Side-chain substitutions in a nanobody designed against CsbD

The target is the general stress protein CsbD from Betaproteobacteria.

Target sequence: MTWDTIQGNWPHLTGQAKFRWDMLSGADLRSVAGDRGELSARIQERYGVSPEEAHAQVQNWEDSAHSSWLY

Starting nanobody, numbered sequentially along the chain: QVQLVESGGGSVQAGGSLRLSCAASGNTANIFIFGWFRQAPGKEREGVAALLRPDGITYYADSVKGRFTVSLDNAKNTVYLQMNSLKPEDTALYYCAALPLEPTGRQDAYSPQYYWGQGTQVTVSA

Structure prediction before any mutation:
């Protein structure tokens, strides 16, 4: 699934995001609003990881994302 | 409105296996994500393995890939976690979790509300 699709469907993907990054609160997920850069920033903040590591985690999550996640 | 009851926890030596079970009851027809989290002492809770309905697509934390298998018995509304090649770092309280597709009575689509079991302890000795 591409990031354009993820962004357009963000309210339907917050459960999957919460599963991957349980430290992200509901407020965090709302503020991300499907923005890849904001997701990376919240991951960096909550997990204390480098921008490069957060980017890698987001890329891995995008690669795992499947269209059936949108049901 | 969904109740989750875990079982199957216990103590094993490193390299051993355990199988966790979680029976769901109540309003289970709309469960969208069904799976497992864990929390080790002094650590944050993390997602371990989950199934997404209806296609049964699985998701695993990198730390457990190839060792853990999540599966679902739809007739029993029961999710299982088969844990093989266990390591001391797998020691944690394991929670069953379920996320309904559309939570009844809630207006906040951005705040997913998982239902949680009480947890079952897994202890892996060196």
């Amino acid at each position: 699934m591409t990031w354009d699709t993820i962004q357009g469907n963000w309210p339907h993907l917050t459960g999957q995001a919460k599963f991957r990054w349980d430290m992200l609160s509901g407020a965090d997920l709302r503020s991300v609003a499907g923005d890849r850069g904001e997701l990376s920033a919240r991951i960096q903040e909550r997990y204390g990881v480098s921008p490069e590591e957060a980017h890698a985690q987001v890329q891995n999550w995008e690669d795992s994302a499947h269209s059936s996640w949108l049901y | 409105q969904v109740q989750l009851v875990e079982s199957g926890g216990g103590s094993v030596q490193a390299g051993g296996s355990l199988r966790l079970s979680c029976a769901a009851s109540g309003n289970t027809a709309n469960i969208f994500i069904f799976g497992w989290f864990r929390q080790a002492p002094g650590k944050e809770r993390e997602g371990v393995a989950a199934l997404l309905r209806p296609d049964g697509i699985t998701y695993y934390a990198d730390s457990v890939k190839g060792r853990f298998t999540v599966s679902l018995d739809n007739a029993k509304n029961t999710v299982y976690l088969q844990m093989n090649s266990l390591k001391p770092e797998d020691t944690a309280l394991y929670y069953c979790a379920a996320l309904p597709l559309e939570p009844t009575g809630r207006q906040d689509a951005y705040s997913p509300q998982y239902y949680w079991g009480q947890g079952t302890q897994v202890t892996v000795s060196a």

All structures and outcomes here come from computational prediction, and none has been tested by experiment.

The first mutant changes the binder's leucine 52 to glutamate, leucine 101 to tyrosine and tyrosine 110 to glycine, and is predicted to bind worse. Originally, Leu52 rests on target Trp69, Leu101 on target Tyr71, and Tyr110 on target Trp10, Pro11 and Arg30. The mutant cannot be placed reliably. Losing a ring and adding a charge at a nonpolar contact could both hurt, and the starting sequence remains the working design.

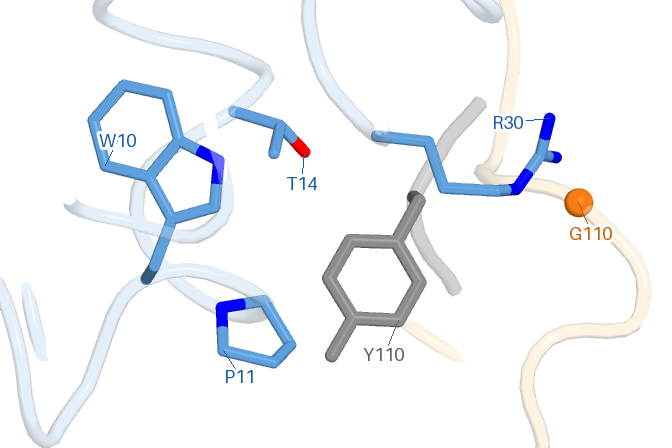
Tyrosine 110 to glycine on the earlier pose, with the old side chain gray, the new residue orange, and target Trp10, Pro11, Thr14 and Arg30 blue. Dashes in these pictures mark polar contacts in a single prediction; the text goes by what most predictions agree on, which may be fewer bonds.

Changing isoleucine 57 to tyrosine, threonine 104 to serine and alanine 109 to glycine greatly strengthens predicted binding. Ile57 meets only target His66, whereas Tyr57 also reaches Ser68 and Trp69. Position 104 has no lasting contact either way, and Gly109 gives up target Pro11. The binder's Gly47 gains a backbone hydrogen bond with target Phe19. The ring's wider reach is a likely contributor, though not isolated here, and all three substitutions are kept.

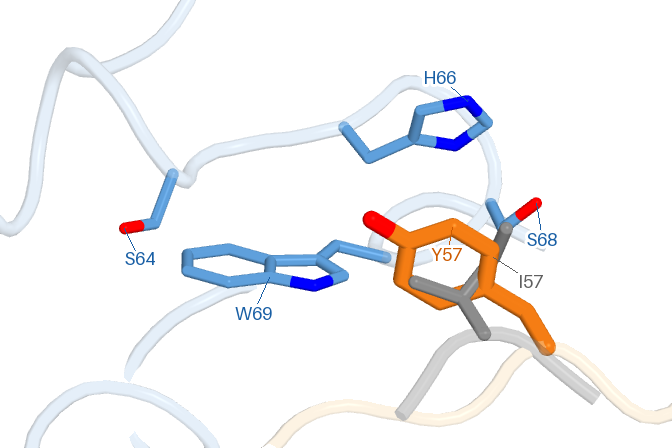
Isoleucine 57 to tyrosine, beside target His66, Ser68 and Trp69.

With glutamine 107 to glutamate, the modelled complex seems more loosely bound. Neither residue holds a contact, and the binder's Gly109 and Tyr110 even gain some, so the contacts do not explain the loss. Gln107 stays.

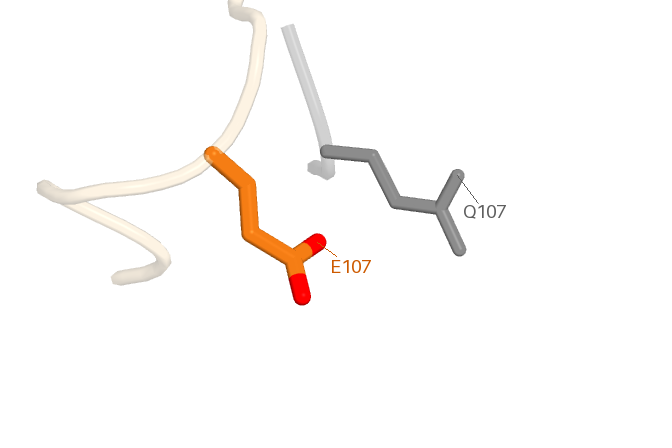
Glutamine 107 to glutamate, with no target residue near enough to show.

Together, isoleucine 33 to valine, aspartate 55 to serine, arginine 106 to tyrosine and glutamine 113 to tryptophan are a predicted gain for binding. The pose shifts, and two previously idle positions engage. Tyr106 lies against target Trp10, Pro11 and Arg30, while Trp113 covers target Gly15, Lys18 and Phe19 and hydrogen bonds to the Gly15 backbone. Position 33 still only grazes target Gln16, and Ser55 loses the hydrogen bond to target Ser68. The new rings probably bury enough surface to outweigh that loss, and this becomes the working design.

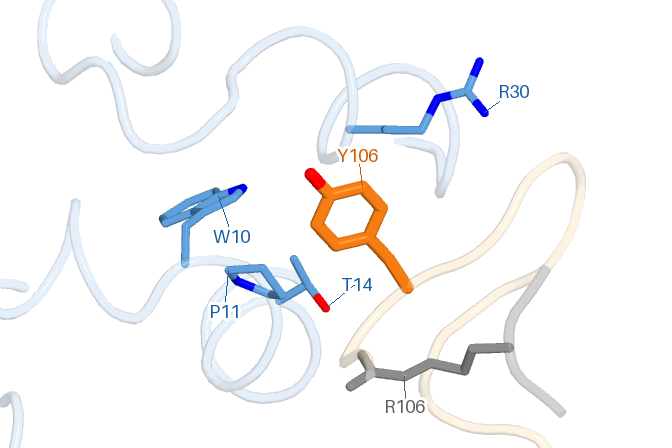
Arginine 106 to tyrosine on the new pose, near target Trp10, Pro11, Thr14 and Arg30.

With tyrosine 57 to asparagine, tyrosine 106 to phenylalanine and aspartate 108 to leucine, the binder is expected to bind far worse. No dependable pose emerges. The mutant removes the ring beside target His66, the hydroxyl at 106 and the salt bridge from Asp108 to target Arg30. Their separate costs are unknown, and none is carried forward.

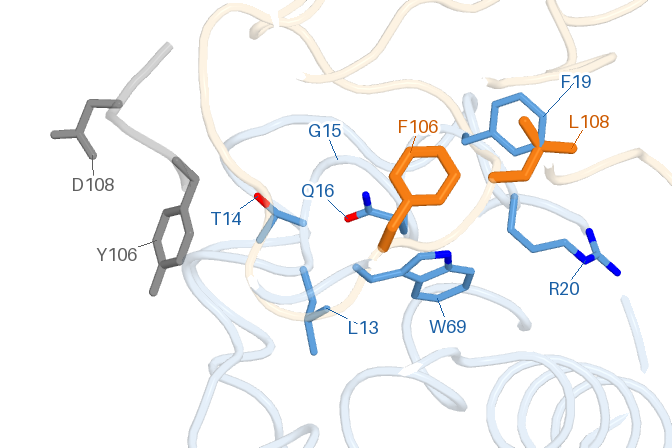
Tyrosine 106 to phenylalanine and aspartate 108 to leucine on the earlier pose, with target Thr14, Gly15, Gln16 and Phe19.

Changing phenylalanine 32 to leucine, tyrosine 59 to arginine, serine 104 to arginine and aspartate 108 to tyrosine sharply weakens predicted binding. In the working design, Phe32 meets target Trp69 and Tyr71, and Tyr59 meets target Gln16, Phe19 and Trp69. The mutant's position is uncertain, but stripping two rings from this aromatic surface while losing the Arg30 salt bridge is a reasonable explanation. It is discarded.

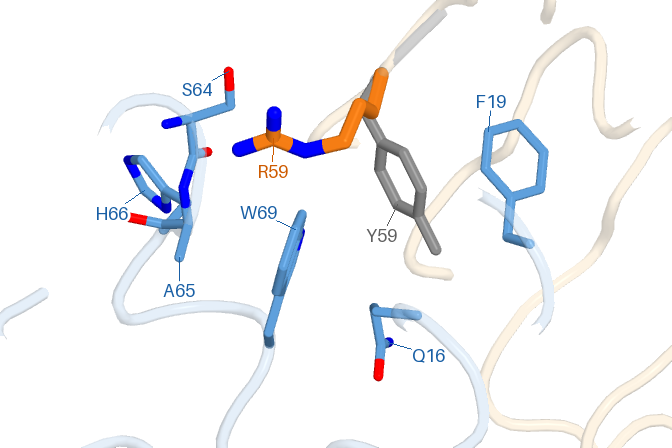
Tyrosine 59 to arginine on the earlier pose, near target Gln16, Phe19 and Trp69.

With arginine 53 to threonine, glycine 105 to aspartate and serine 111 to glycine, the modelled complex seems much more loosely bound. Position 53 makes no stable contact either way, Asp105 loses a faint touch on target Thr14, and position 111 trades a glancing contact with target Lys18 for one with Gly26. The binder's Arg45 comes near Lys18, pairing like charges. These small differences hardly explain so large a loss, and the working design stands.

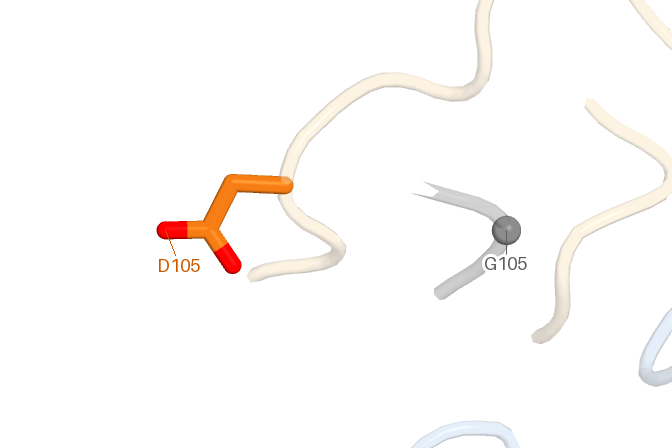
Glycine 105 to aspartate on the new pose, with no target residue near enough to show.

The combination of leucine 52 to glutamine, leucine 101 to methionine and serine 111 to valine is a large predicted loss. Gln52 keeps target Trp69 and hydrogen bonds to the Ser68 backbone, but Met101 leaves target Tyr71 and Val111 holds no contact. The binder's Pro112 also comes away from target Thr14 and Gly15. The new hydrogen bond apparently cannot offset the lost packing, and the mutant is dropped.

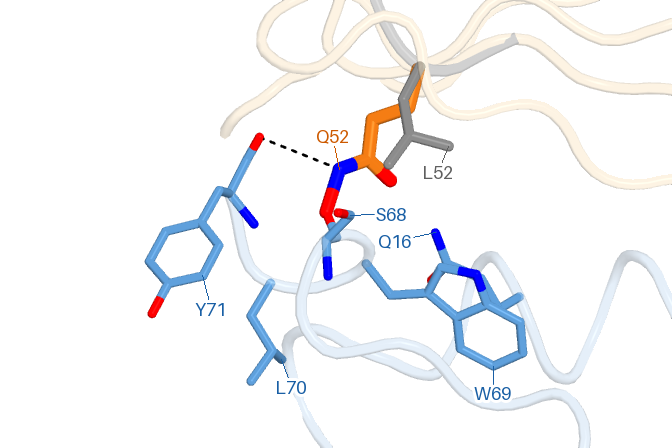
Leucine 52 to glutamine, beside target Ser68, Trp69 and Tyr71.

With glycine 105 to aspartate alone, the binder is predicted to bind about the same. The faint contact with target Thr14 goes, and the binder's Tyr106 hydrogen bonds to that residue. Gly105 is retained, but the result suggests that the earlier triple mutant suffered from position 53, position 111 or the combination.

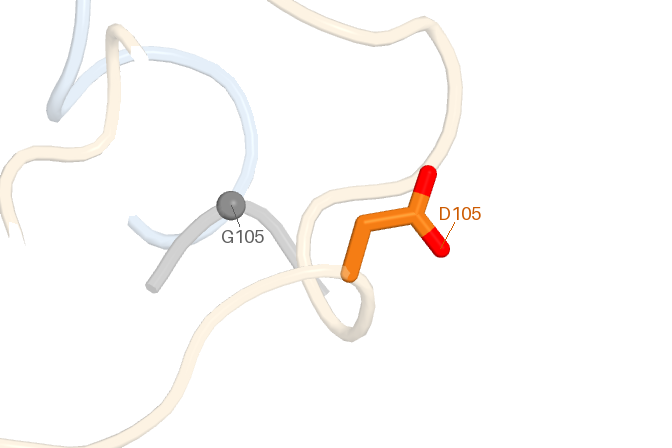
Glycine 105 to aspartate on the new pose, with no target residue within drawing distance.

Changing leucine 99 to threonine, glutamate 102 to aspartate, tyrosine 106 to aspartate and serine 111 to isoleucine greatly weakens predicted binding. No reliable pose is found. Leu99 had covered target Gly15, and Tyr106 target Trp10, Pro11 and Arg30, so smaller polar residues may leave those surfaces bare. Ser111 has now been replaced in three mutants with large predicted losses, though never alone. The working design is unchanged.

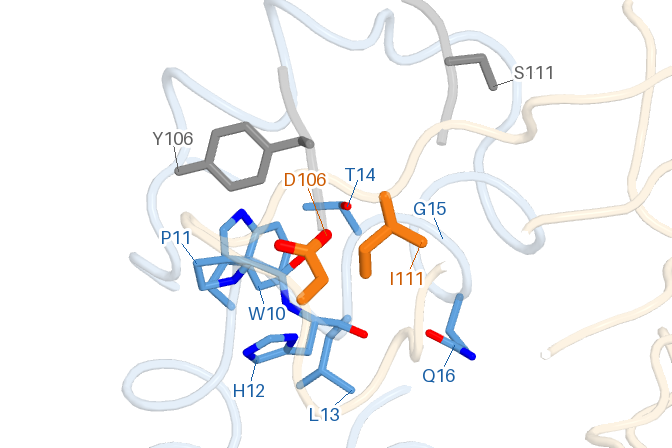
Tyrosine 106 to aspartate and serine 111 to isoleucine on the earlier pose, along target Trp10 to Gln16.

With tyrosine 57 to tryptophan, the modelled complex seems more loosely bound. The larger ring keeps target His66 and Ser68 but loses Trp69. Shape therefore appears to matter more than bulk, and Tyr57 stays.

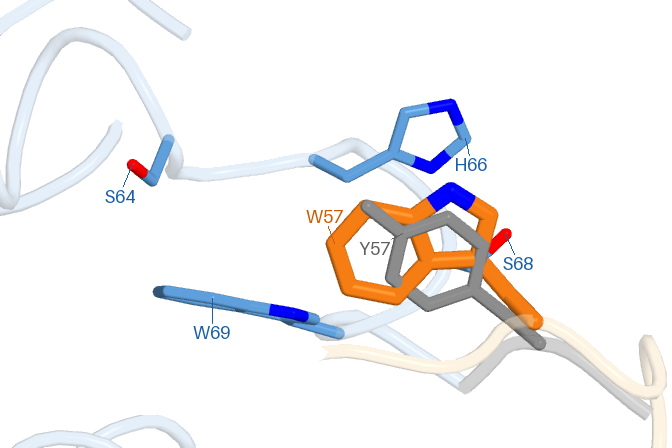
Tyrosine 57 to tryptophan, beside target His66, Ser68 and Trp69.

Taken together, leucine 52 to tryptophan, serine 55 to arginine, leucine 99 to arginine and aspartate 108 to tyrosine are a large predicted loss. Trp52 keeps target Trp69 but exchanges Ser68 for Gln16, which the binder's Tyr59 no longer lies against. Arg55 finds no partner, Arg99 sits over the uncharged target Gly15, and Tyr108 merely brushes target Arg30. Crowding and the missing salt bridge may both contribute, and none of these is kept.

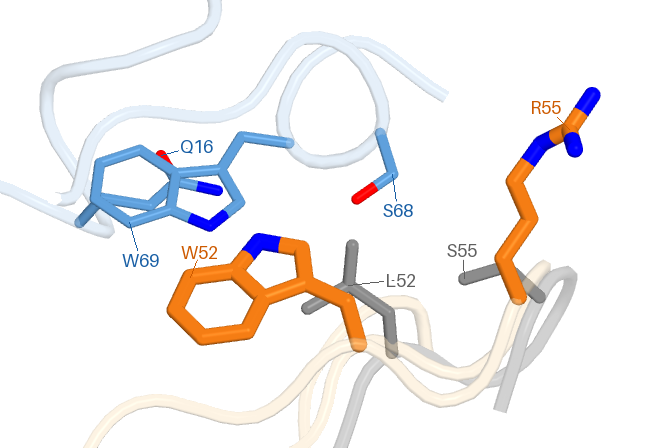
Leucine 52 to tryptophan and serine 55 to arginine, near target Gln16, Ser68 and Trp69.

With proline 112 to isoleucine, the binder is predicted to bind better. Pro112 touches target Thr14, Gly15 and Lys18, yet Ile112 has no lasting contact. Its neighbors adjust: Tyr106 leaves target Arg30 and hydrogen bonds to His12, while Tyr110 gains target Pro11 and Thr14. Farther off, Tyr57 loses target Trp69. Removing proline's backbone constraint may let the CDR3 loop settle better against the target helix. This becomes the working design.

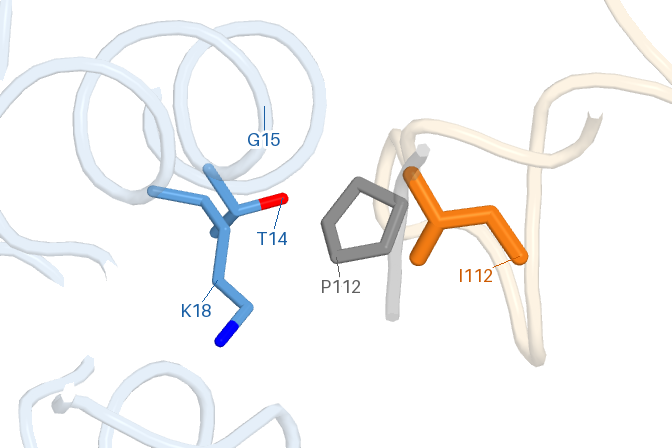
Proline 112 to isoleucine, near target Thr14, Gly15 and Lys18.

Reverting tyrosine 57 to isoleucine weakens predicted binding. The contact with target His66 gives way to a light touch on Ser68, and the binder's Tyr59 loses its hydrogen bond to target Gln16 and its packing on Phe19. Tyr57 is kept, and this isolated comparison suggests that it also helps seat Tyr59.

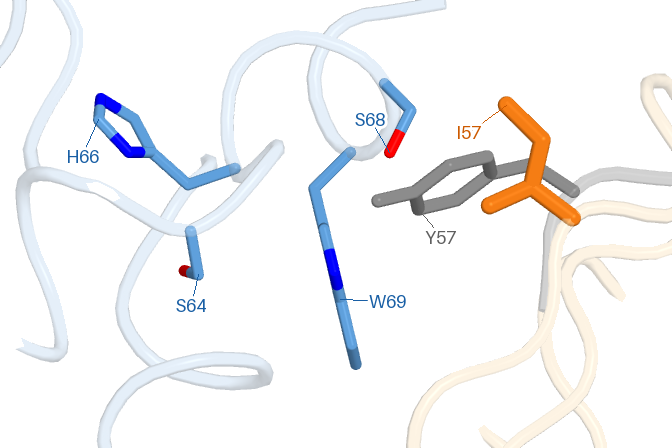
Tyrosine 57 to isoleucine, beside target His66, Ser68 and Trp69.

With proline 54 to leucine, the modelled complex seems about as tightly bound. Pro54 rests on target Tyr71 and Leu54 does not, so that contact appears dispensable. The working design keeps proline.

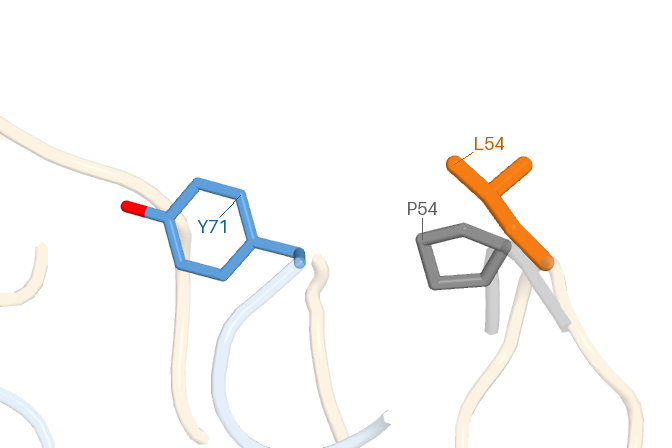
Proline 54 to leucine, near target Tyr71.

In this newer background, glutamine 107 to glutamate is predicted to be roughly binding-neutral. Gln107 only skims target Arg30, whereas Glu107 forms a salt bridge and a backbone hydrogen bond with it. That partner may explain why the earlier penalty disappears, although the cost of shedding water could cancel any benefit. Gln107 remains.

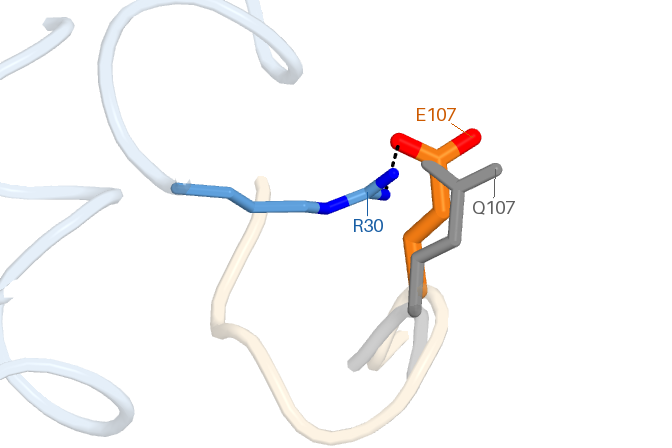
Glutamine 107 to glutamate, beside target Arg30.

With glutamate 102 to aspartate, the binder is expected to bind about the same. The shorter side chain loses a marginal contact with target His12. The binder's Tyr106 also loses its hydrogen bond to His12, while Ser111 gains one to the target's Thr14 backbone, perhaps an even exchange. The substitution is not adopted.

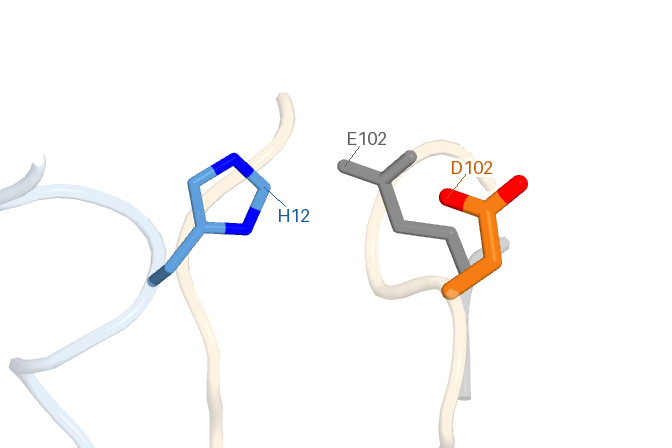
Glutamate 102 to aspartate, near target His12.

The best design overall is the one that introduced Ile112, and it also carries Val33, Ser55, Tyr57, Ser104, Tyr106, Gly109 and Trp113. It is predicted to bind far better than the starting nanobody, with a confidently modelled interface.

Final sequence: QVQLVESGGGSVQAGGSLRLSCAASGNTANIFVFGWFRQAPGKEREGVAALLRPSGYTYYADSVKGRFTVSLDNAKNTVYLQMNSLKPEDTALYYCAALPLEPSGYQDGYSIWYYWGQGTQVTVSA

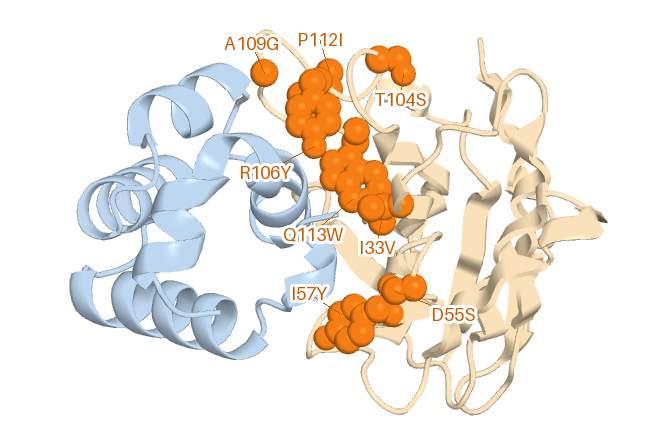
The final complex, with the target pale blue, the binder pale orange and side chains that differ from the start as orange spheres.

The predictions favor a binder that covers two neighboring surfaces of CsbD. Along the target helix from Pro11 to Phe19, they favor aromatic residues at binder positions 106, 110 and 113, leucine at 99, and isoleucine over proline at 112. Ser111 forms a network of hydrogen bonds with target Pro11, His12, Thr14 and Gly15 in the final model, so a small polar residue seems to suit that position. The binder's framework adds Phe37 and Gly47 against target Phe19, and a salt bridge from Arg45 to target Asp22.

On the target's stretch from His66 to Tyr71, the predictions favor Phe32, Leu52, Tyr57 and Tyr59, with direct comparisons placing tyrosine above both isoleucine and tryptophan at 57. They disfavor mutants that put small or charged residues in place of these packing side chains, or that replace Ser111 or Asp108, although that evidence comes from combined substitutions and the Asp108 salt bridge is not among the final contacts. Added contacts are no guarantee, since a new salt bridge from position 107 to target Arg30 brings no predicted gain.